Interviewer: The target is Immunity protein 10 of a polymorphic toxin system, from Lysobacter: MKTYPIEEVHSGEDDCLWVSLGFVSESDPLDVLHIVCAYEVEPQDREHGMDAIYLERDDQSRGGYGGAQRILVDERAVEVRLNEAGRALLEFEDSLCLLWPAELAGKAEALRILGRMRECESGRAIELA

The starting minibinder is: PTVADLRRAYREALESLDDAALERFIEIGREVVAEDGSPSVRHLYRPLLVSLRVSLAIAARRR

Predicted starting complex, target first:
Amino acid sequence: MKTYPIEEVHSGEDDCLWVSLGFVSESDPLDVLHIVCAYEVEPQDREHGMDAIYLERDDQSRGGYGGAQRILVDERAVEVRLNEAGRALLEFEDSLCLLWPAELAGKAEALRILGRMRECESGRAIELA
Amino acid sequence: PTVADLRRAYREALESLDDAALERFIEIGREVVAEDGSPSVRHLYRPLLVSLRVSLAIAARRR
């Protein structure tokens, strides 16, 4: 488990639900994890494994569906437990624990949006603690 | 509009980082998805939309 403080957070709800968490890693001082959830799942999406959370590191060249075994969310952290596919897709050796600093603009909205993701079929990996 | 049109709109929006270019990207993306709702098209559109939203948010914060 690699642990990083969250440096900045952005989130939104438009044609999908999304939260982006910026952090400083060993390889990139401007690293970012995007967590994306569809509102609804079409039957063809299930056949292609797109009925799950989409994770992306930096850009779409390192992204995919179903890499999050579980995402544990509370007031202290966003803990992203990656399965083998997720570690490969995101080029992470281990799972991530992203820590909320004492105060961070956008934290409350990001927590609200993560909660909404849990209400979607694709967001079942998200657990609120 | 086509997937090529969508990719071009993405590049233009990323270069300009303004609301008008983002709105054009969204309009094209919704039309492409409406005409071809395949998983591959939806997979393409959503991450590009998020990328633009994040880029605009960062740019706005730096002002």

Designer: All structures and outcomes here are computed predictions, with no measured affinities behind them.

Interviewer: The first candidate combines L48Q and A57M in the binder's third helix. How does it fare?

Designer: The pair is predicted to be tolerated, with no real gain, so the start remains the baseline. Q48 hydrogen-bonds to target Q60, which leucine only grazed, and M57 reaches target W18 while keeping alanine's contact with H10. Added contacts need not improve a design.

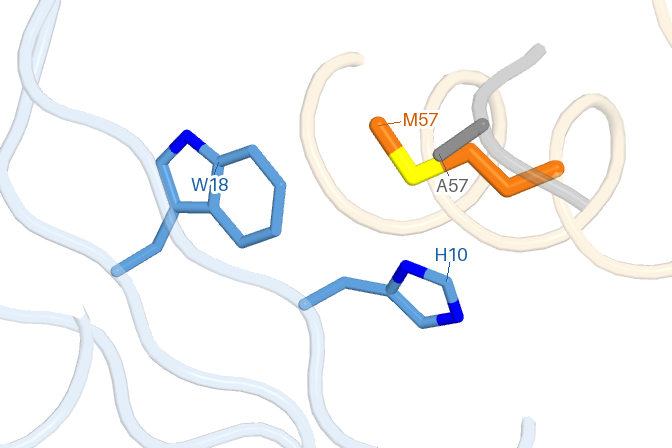
A57M beside target H10 and W18, with the old side chain gray, the new one orange and target residues blue. Dashes in these pictures mark polar contacts in a single prediction; the text follows the consensus of the predictions, so the two can differ.

Interviewer: What about V54K with A57H?

Designer: That ranks worse, and the binder has no reliable placement. V54 lay against target W18 and H34, and A57 against H10. A charged lysine may suit those rings poorly, though histidine could also be responsible.

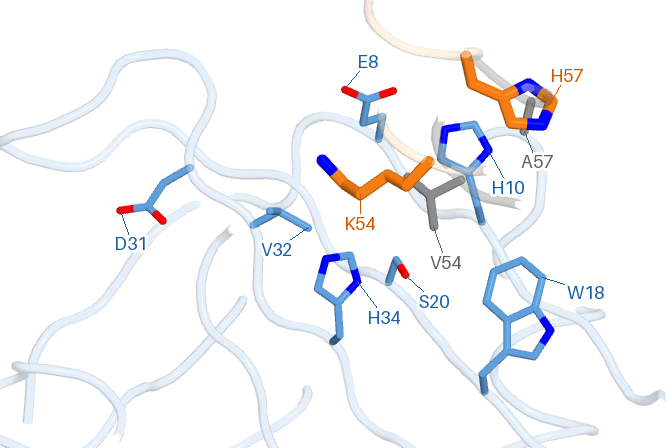
V54K and A57H near target H10, W18 and H34.

Interviewer: And R42Y with V50S?

Designer: A weaker binder is expected, its position uncertain. Tyrosine gives up R42's salt bridge to target D45, while serine puts a small polar group where V50 met target W18, H34 and V36. Either loss could matter.

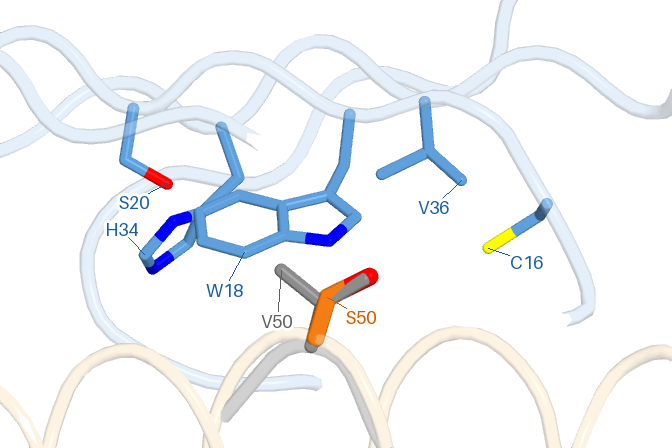
V50S laid onto the earlier design's pose, near target W18, H34 and V36.

Interviewer: What happens with R46F and S51R?

Designer: They are predicted to be advantageous, and both enter the baseline. R46 touched target C16, whereas phenylalanine also covers D15 and A38. S51 had no lasting partner, but arginine forms a salt bridge with target E56 and lies along D59 and Q60. Broader packing and charge pairing are both plausible causes.

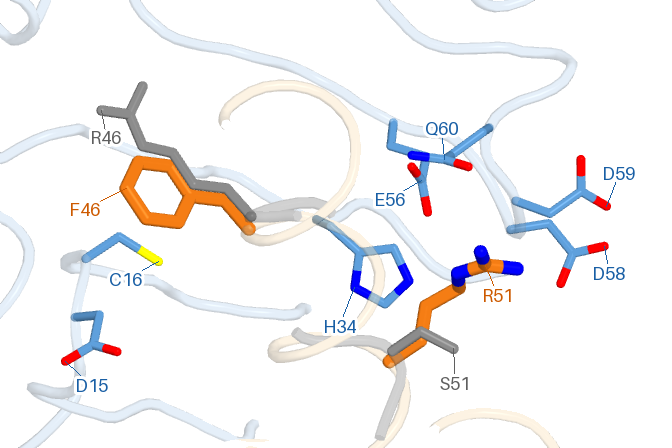
R46F and S51R with target D15, C16, E56, D59 and Q60.

Interviewer: How do V54L and R61M compare with that baseline?

Designer: They rank far worse, with no dependable binding geometry. Leucine may crowd target H10 and W18, where valine now sits, and methionine cannot keep R61's salt bridge to target E8.

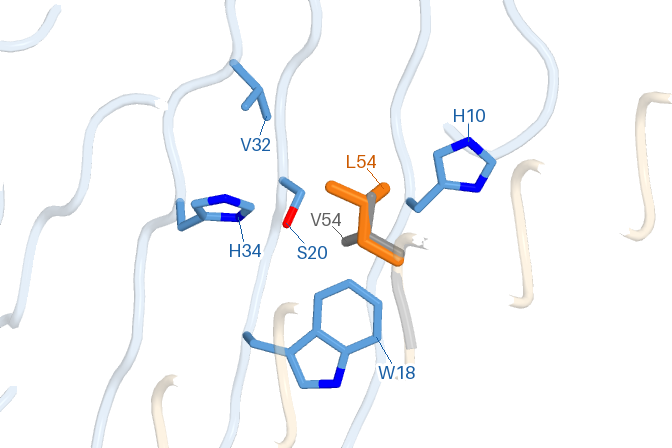
V54L near target H10, W18 and H34.

Interviewer: What do P39N and R53M do?

Designer: Together they are predicted to be very damaging, leaving the complex uncertain. P39, at the start of the third helix, rested against target Q44 and M50. R53 leaned on target W18 and paired with D14. Losing that charge pair may hurt, but asparagine's share is unknown.

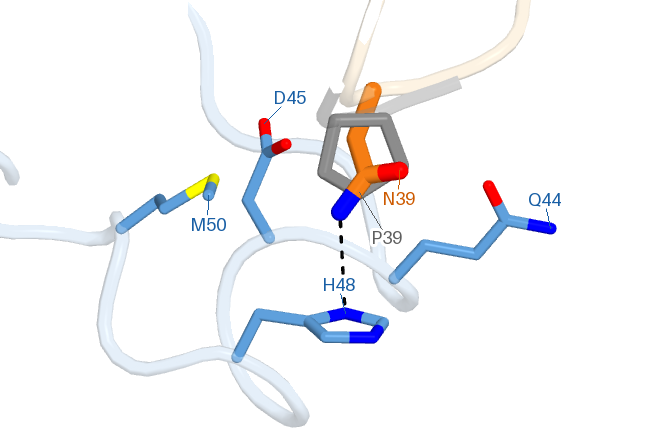
P39N near target Q44, D45, H48 and M50.

Interviewer: Suppose the mutations are V50P and R51V.

Designer: Expect a much weaker binder, with no convincing docked position. Proline probably disrupts the helix where V50 meets target W18, H34 and V36, and valine removes R51's salt bridge to target E56.

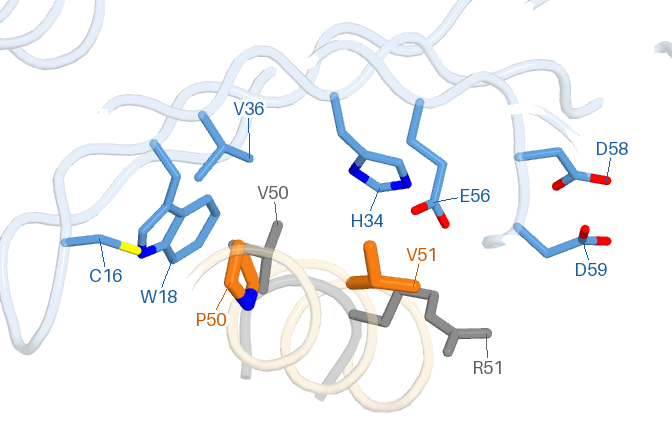
V50P and R51V near target W18, H34, V36 and E56.

Interviewer: And R61L by itself?

Designer: It ranks worse. Near the binder's C-terminus, arginine paired with target E8 and touched H10, while leucine hardly reaches either. That suggests length and positive charge are useful here.

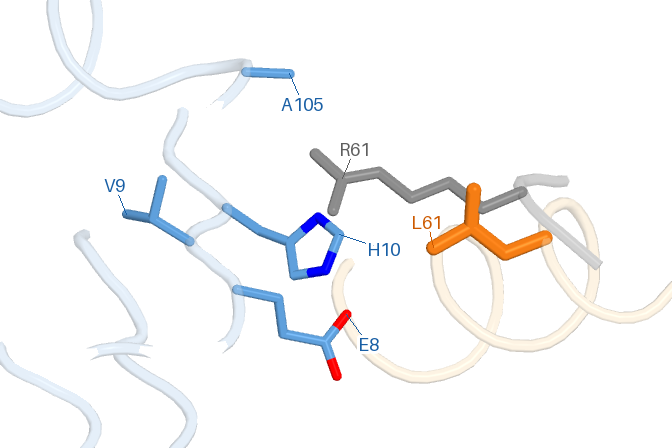
R61L beside target E8 and H10.

Interviewer: What about R30E, in the second helix?

Designer: This is predicted to be severely damaging, and no trustworthy pose emerges. R30 formed a salt bridge with D15 in a target loop, so glutamate likely turns attraction into repulsion.

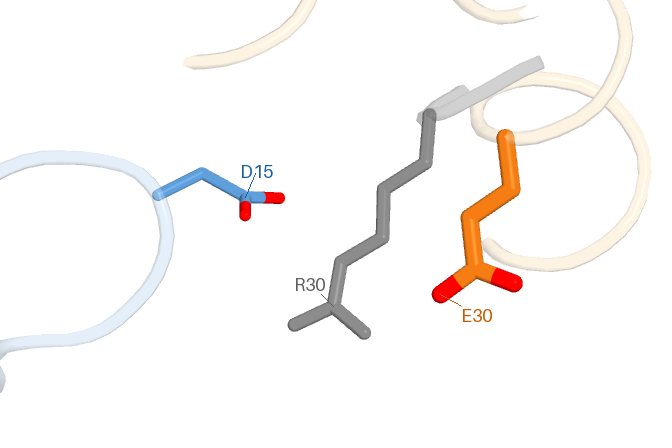
R30E beside target D15.

Interviewer: How does P39S fare?

Designer: It is expected to be a stronger binder and joins the baseline. Proline simply rested against target Q44 and M50. Serine hydrogen-bonds to target D45, including its backbone, and makes a backbone hydrogen bond with Q44. A small polar residue seems well matched to this target helix.

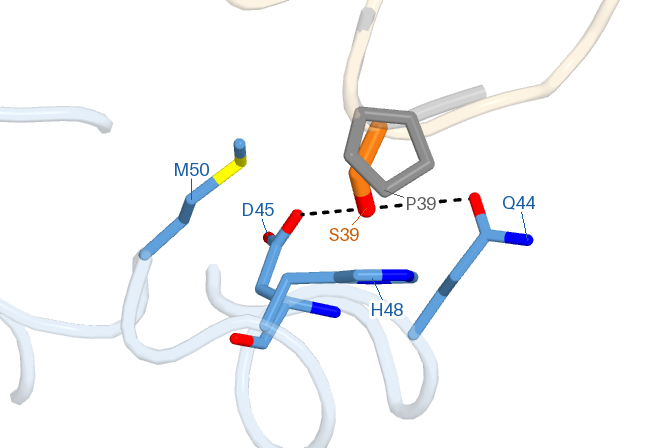
P39S with target Q44, D45, H48 and M50.

Interviewer: From there, what about S39T with H43Q?

Designer: The candidate ranks much worse. Threonine keeps a hydrogen bond to target D45 and touches H48 and M50, but loses serine's backbone bonds. Q43 trades histidine's hydrogen bond to target Y65 for one to the H48 backbone. Precise geometry may matter, though the mutations cannot be judged separately.

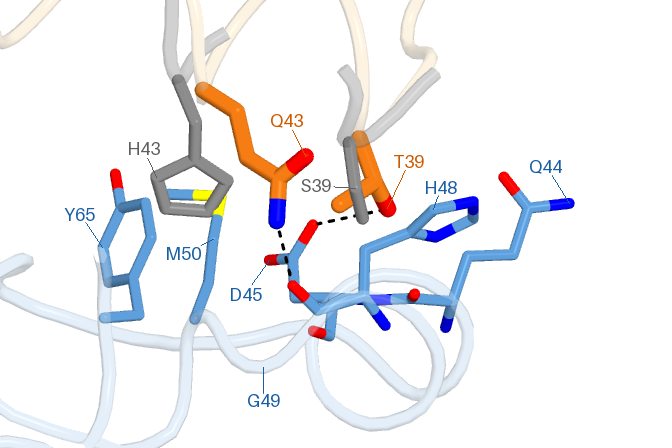
S39T and H43Q with target Q44, D45, H48, M50 and Y65.

Interviewer: And L44A?

Designer: A much weaker binder is predicted. Leucine only brushed target Q60 and alanine has no steady partner, so the contacts don't explain it. Perhaps L44 supports the binder's own fold.

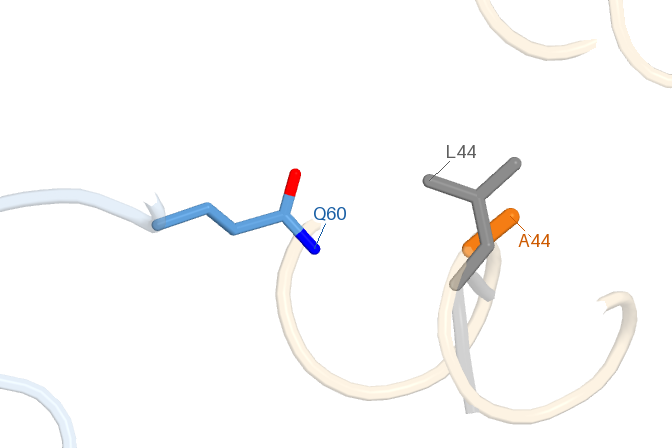
L44A near target Q60.

Interviewer: What comes of S39P with V54K?

Designer: They rank far worse, without a credible placement. Proline forfeits serine's hydrogen bonds to target Q44 and D45, and lysine replaces the valine against target H10 and W18. Earlier baselines docked with proline, so suspicion falls on lysine, although it is never tested alone.

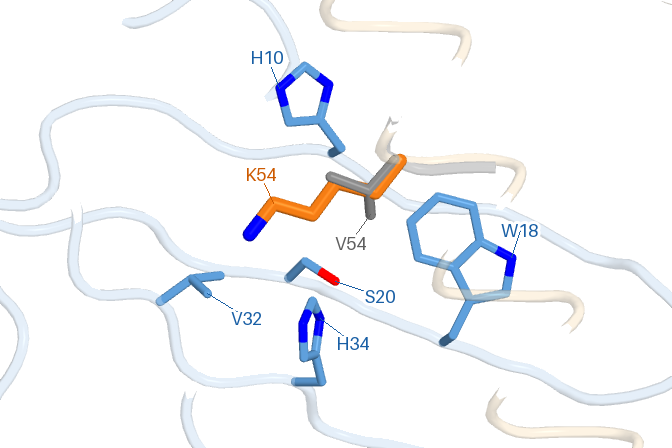
V54K laid onto the earlier design's pose, near target H10, W18 and H34.

Interviewer: What does P47R do?

Designer: It is predicted to be highly advantageous and is carried forward. Proline touched target Y54 and Q60. Arginine keeps the Y54 contact and hydrogen-bonds to Y65, while binder R42 gains a salt bridge to target E42. Some contacts fade elsewhere, but the longer polar side chain apparently suits these tyrosines. Removing proline may also relax the helix.

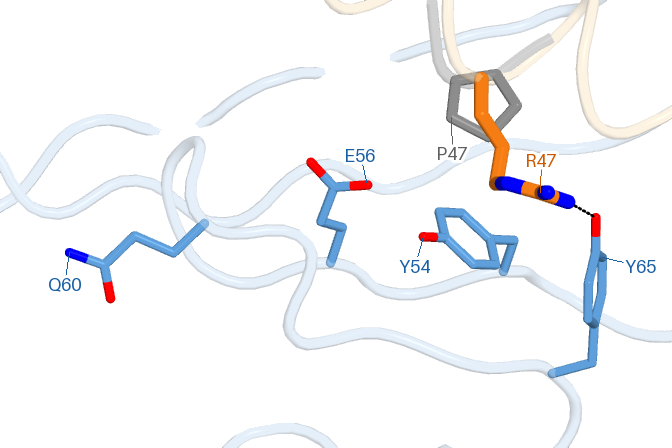
P47R with target Y54, E56, Q60 and Y65.

Interviewer: How about D19E, in the second helix?

Designer: It ranks about the same, so the baseline stands. Neither residue engages the target consistently, and the charge is unchanged.

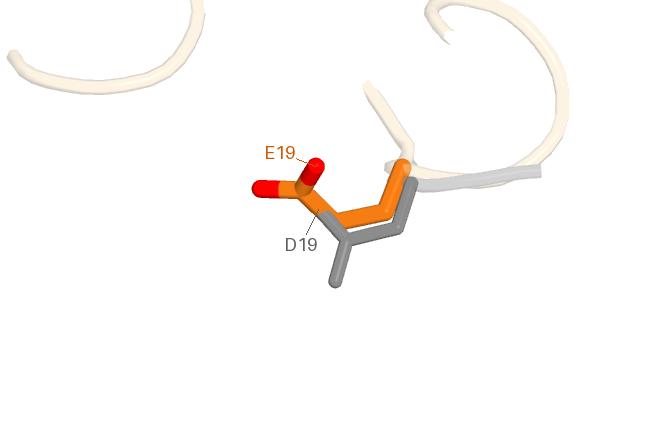
D19E, with no target residue close enough to be drawn.

Interviewer: And V50F?

Designer: The prediction is a far weaker binder. Valine touched target W18 and V36. Phenylalanine adds H34 and Y54, but binder R42 loses its salt bridge to target E42. The ring may be too bulky to let the helix seat properly.

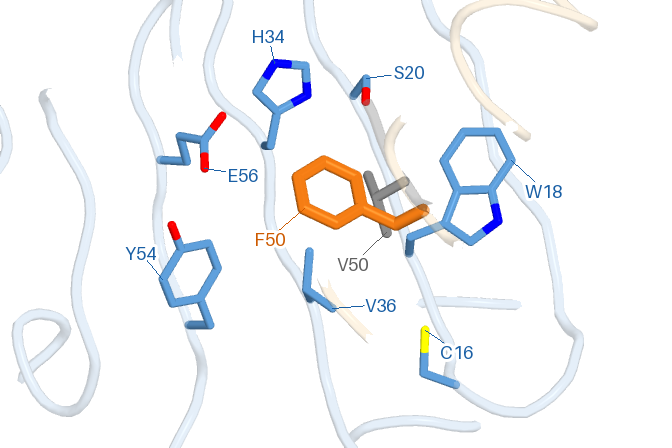
V50F among target W18, H34, V36 and Y54.

Interviewer: What about A34R with L56V?

Designer: Both together are predicted to be tolerated, ranking level with the baseline, and neither is kept. These positions, in the second and third helices, have no sustained target contact before or after.

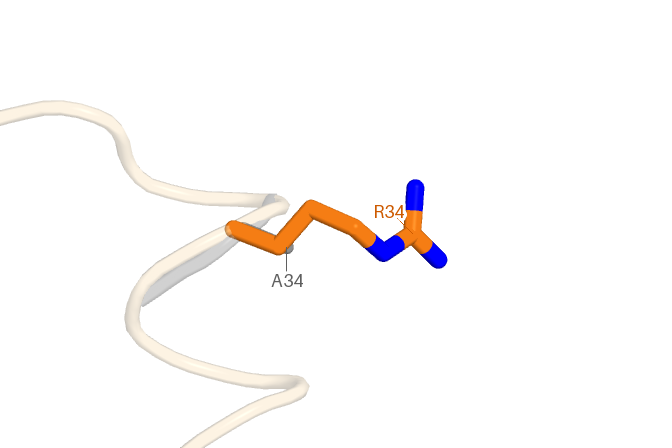
A34R, with no target residue near enough to show.

Interviewer: Which design is best overall?

Designer: The one carrying P39S, R46F, P47R and S51R ranks far better than the start and has a confidently predicted interface. Its sequence is: PTVADLRRAYREALESLDDAALERFIEIGREVVAEDGSSSVRHLYFRLLVRLRVSLAIAARRR

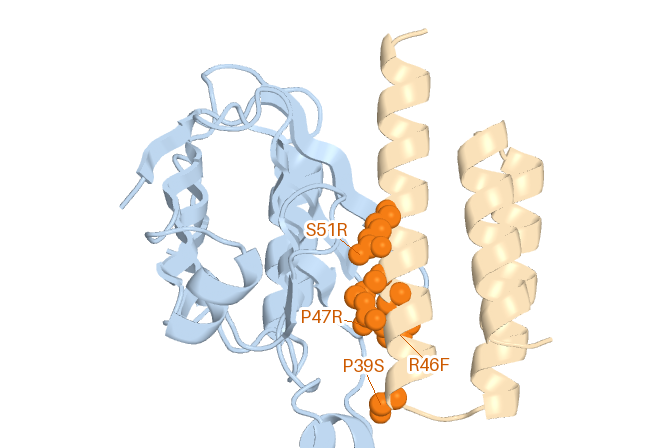
The final complex, with the target pale blue, the binder pale orange and side chains that differ from the start as orange spheres.

Interviewer: What does this target want from a binder?

Designer: The predictions favor a helix with compact hydrophobic residues against the target's strands and positive charges facing its acidic residues. Binder V50 and V54 sit on the patch formed by target W18, H34 and V36, while F46 covers target D15 and C16. Binder arginines 30, 42, 51 and 53 pair with target D15, E42 and D45, E56, and D14, respectively. Arginine is also preferred to leucine at 61, near target E8 and H10.

Hydrogen bonds complete the modelled interface: binder S39 with target Q44 and D45, binder H43 and R47 with target Y65, and binder Y45 with target D15.

The predictions argue against reversing the charge at binder position 30, adding bulk at 50 or trimming L44. With less certainty, since they come only in pairs, they also disfavor serine or proline at 50, lysine or leucine at 54, and replacing the arginines at 42, 51 and 53.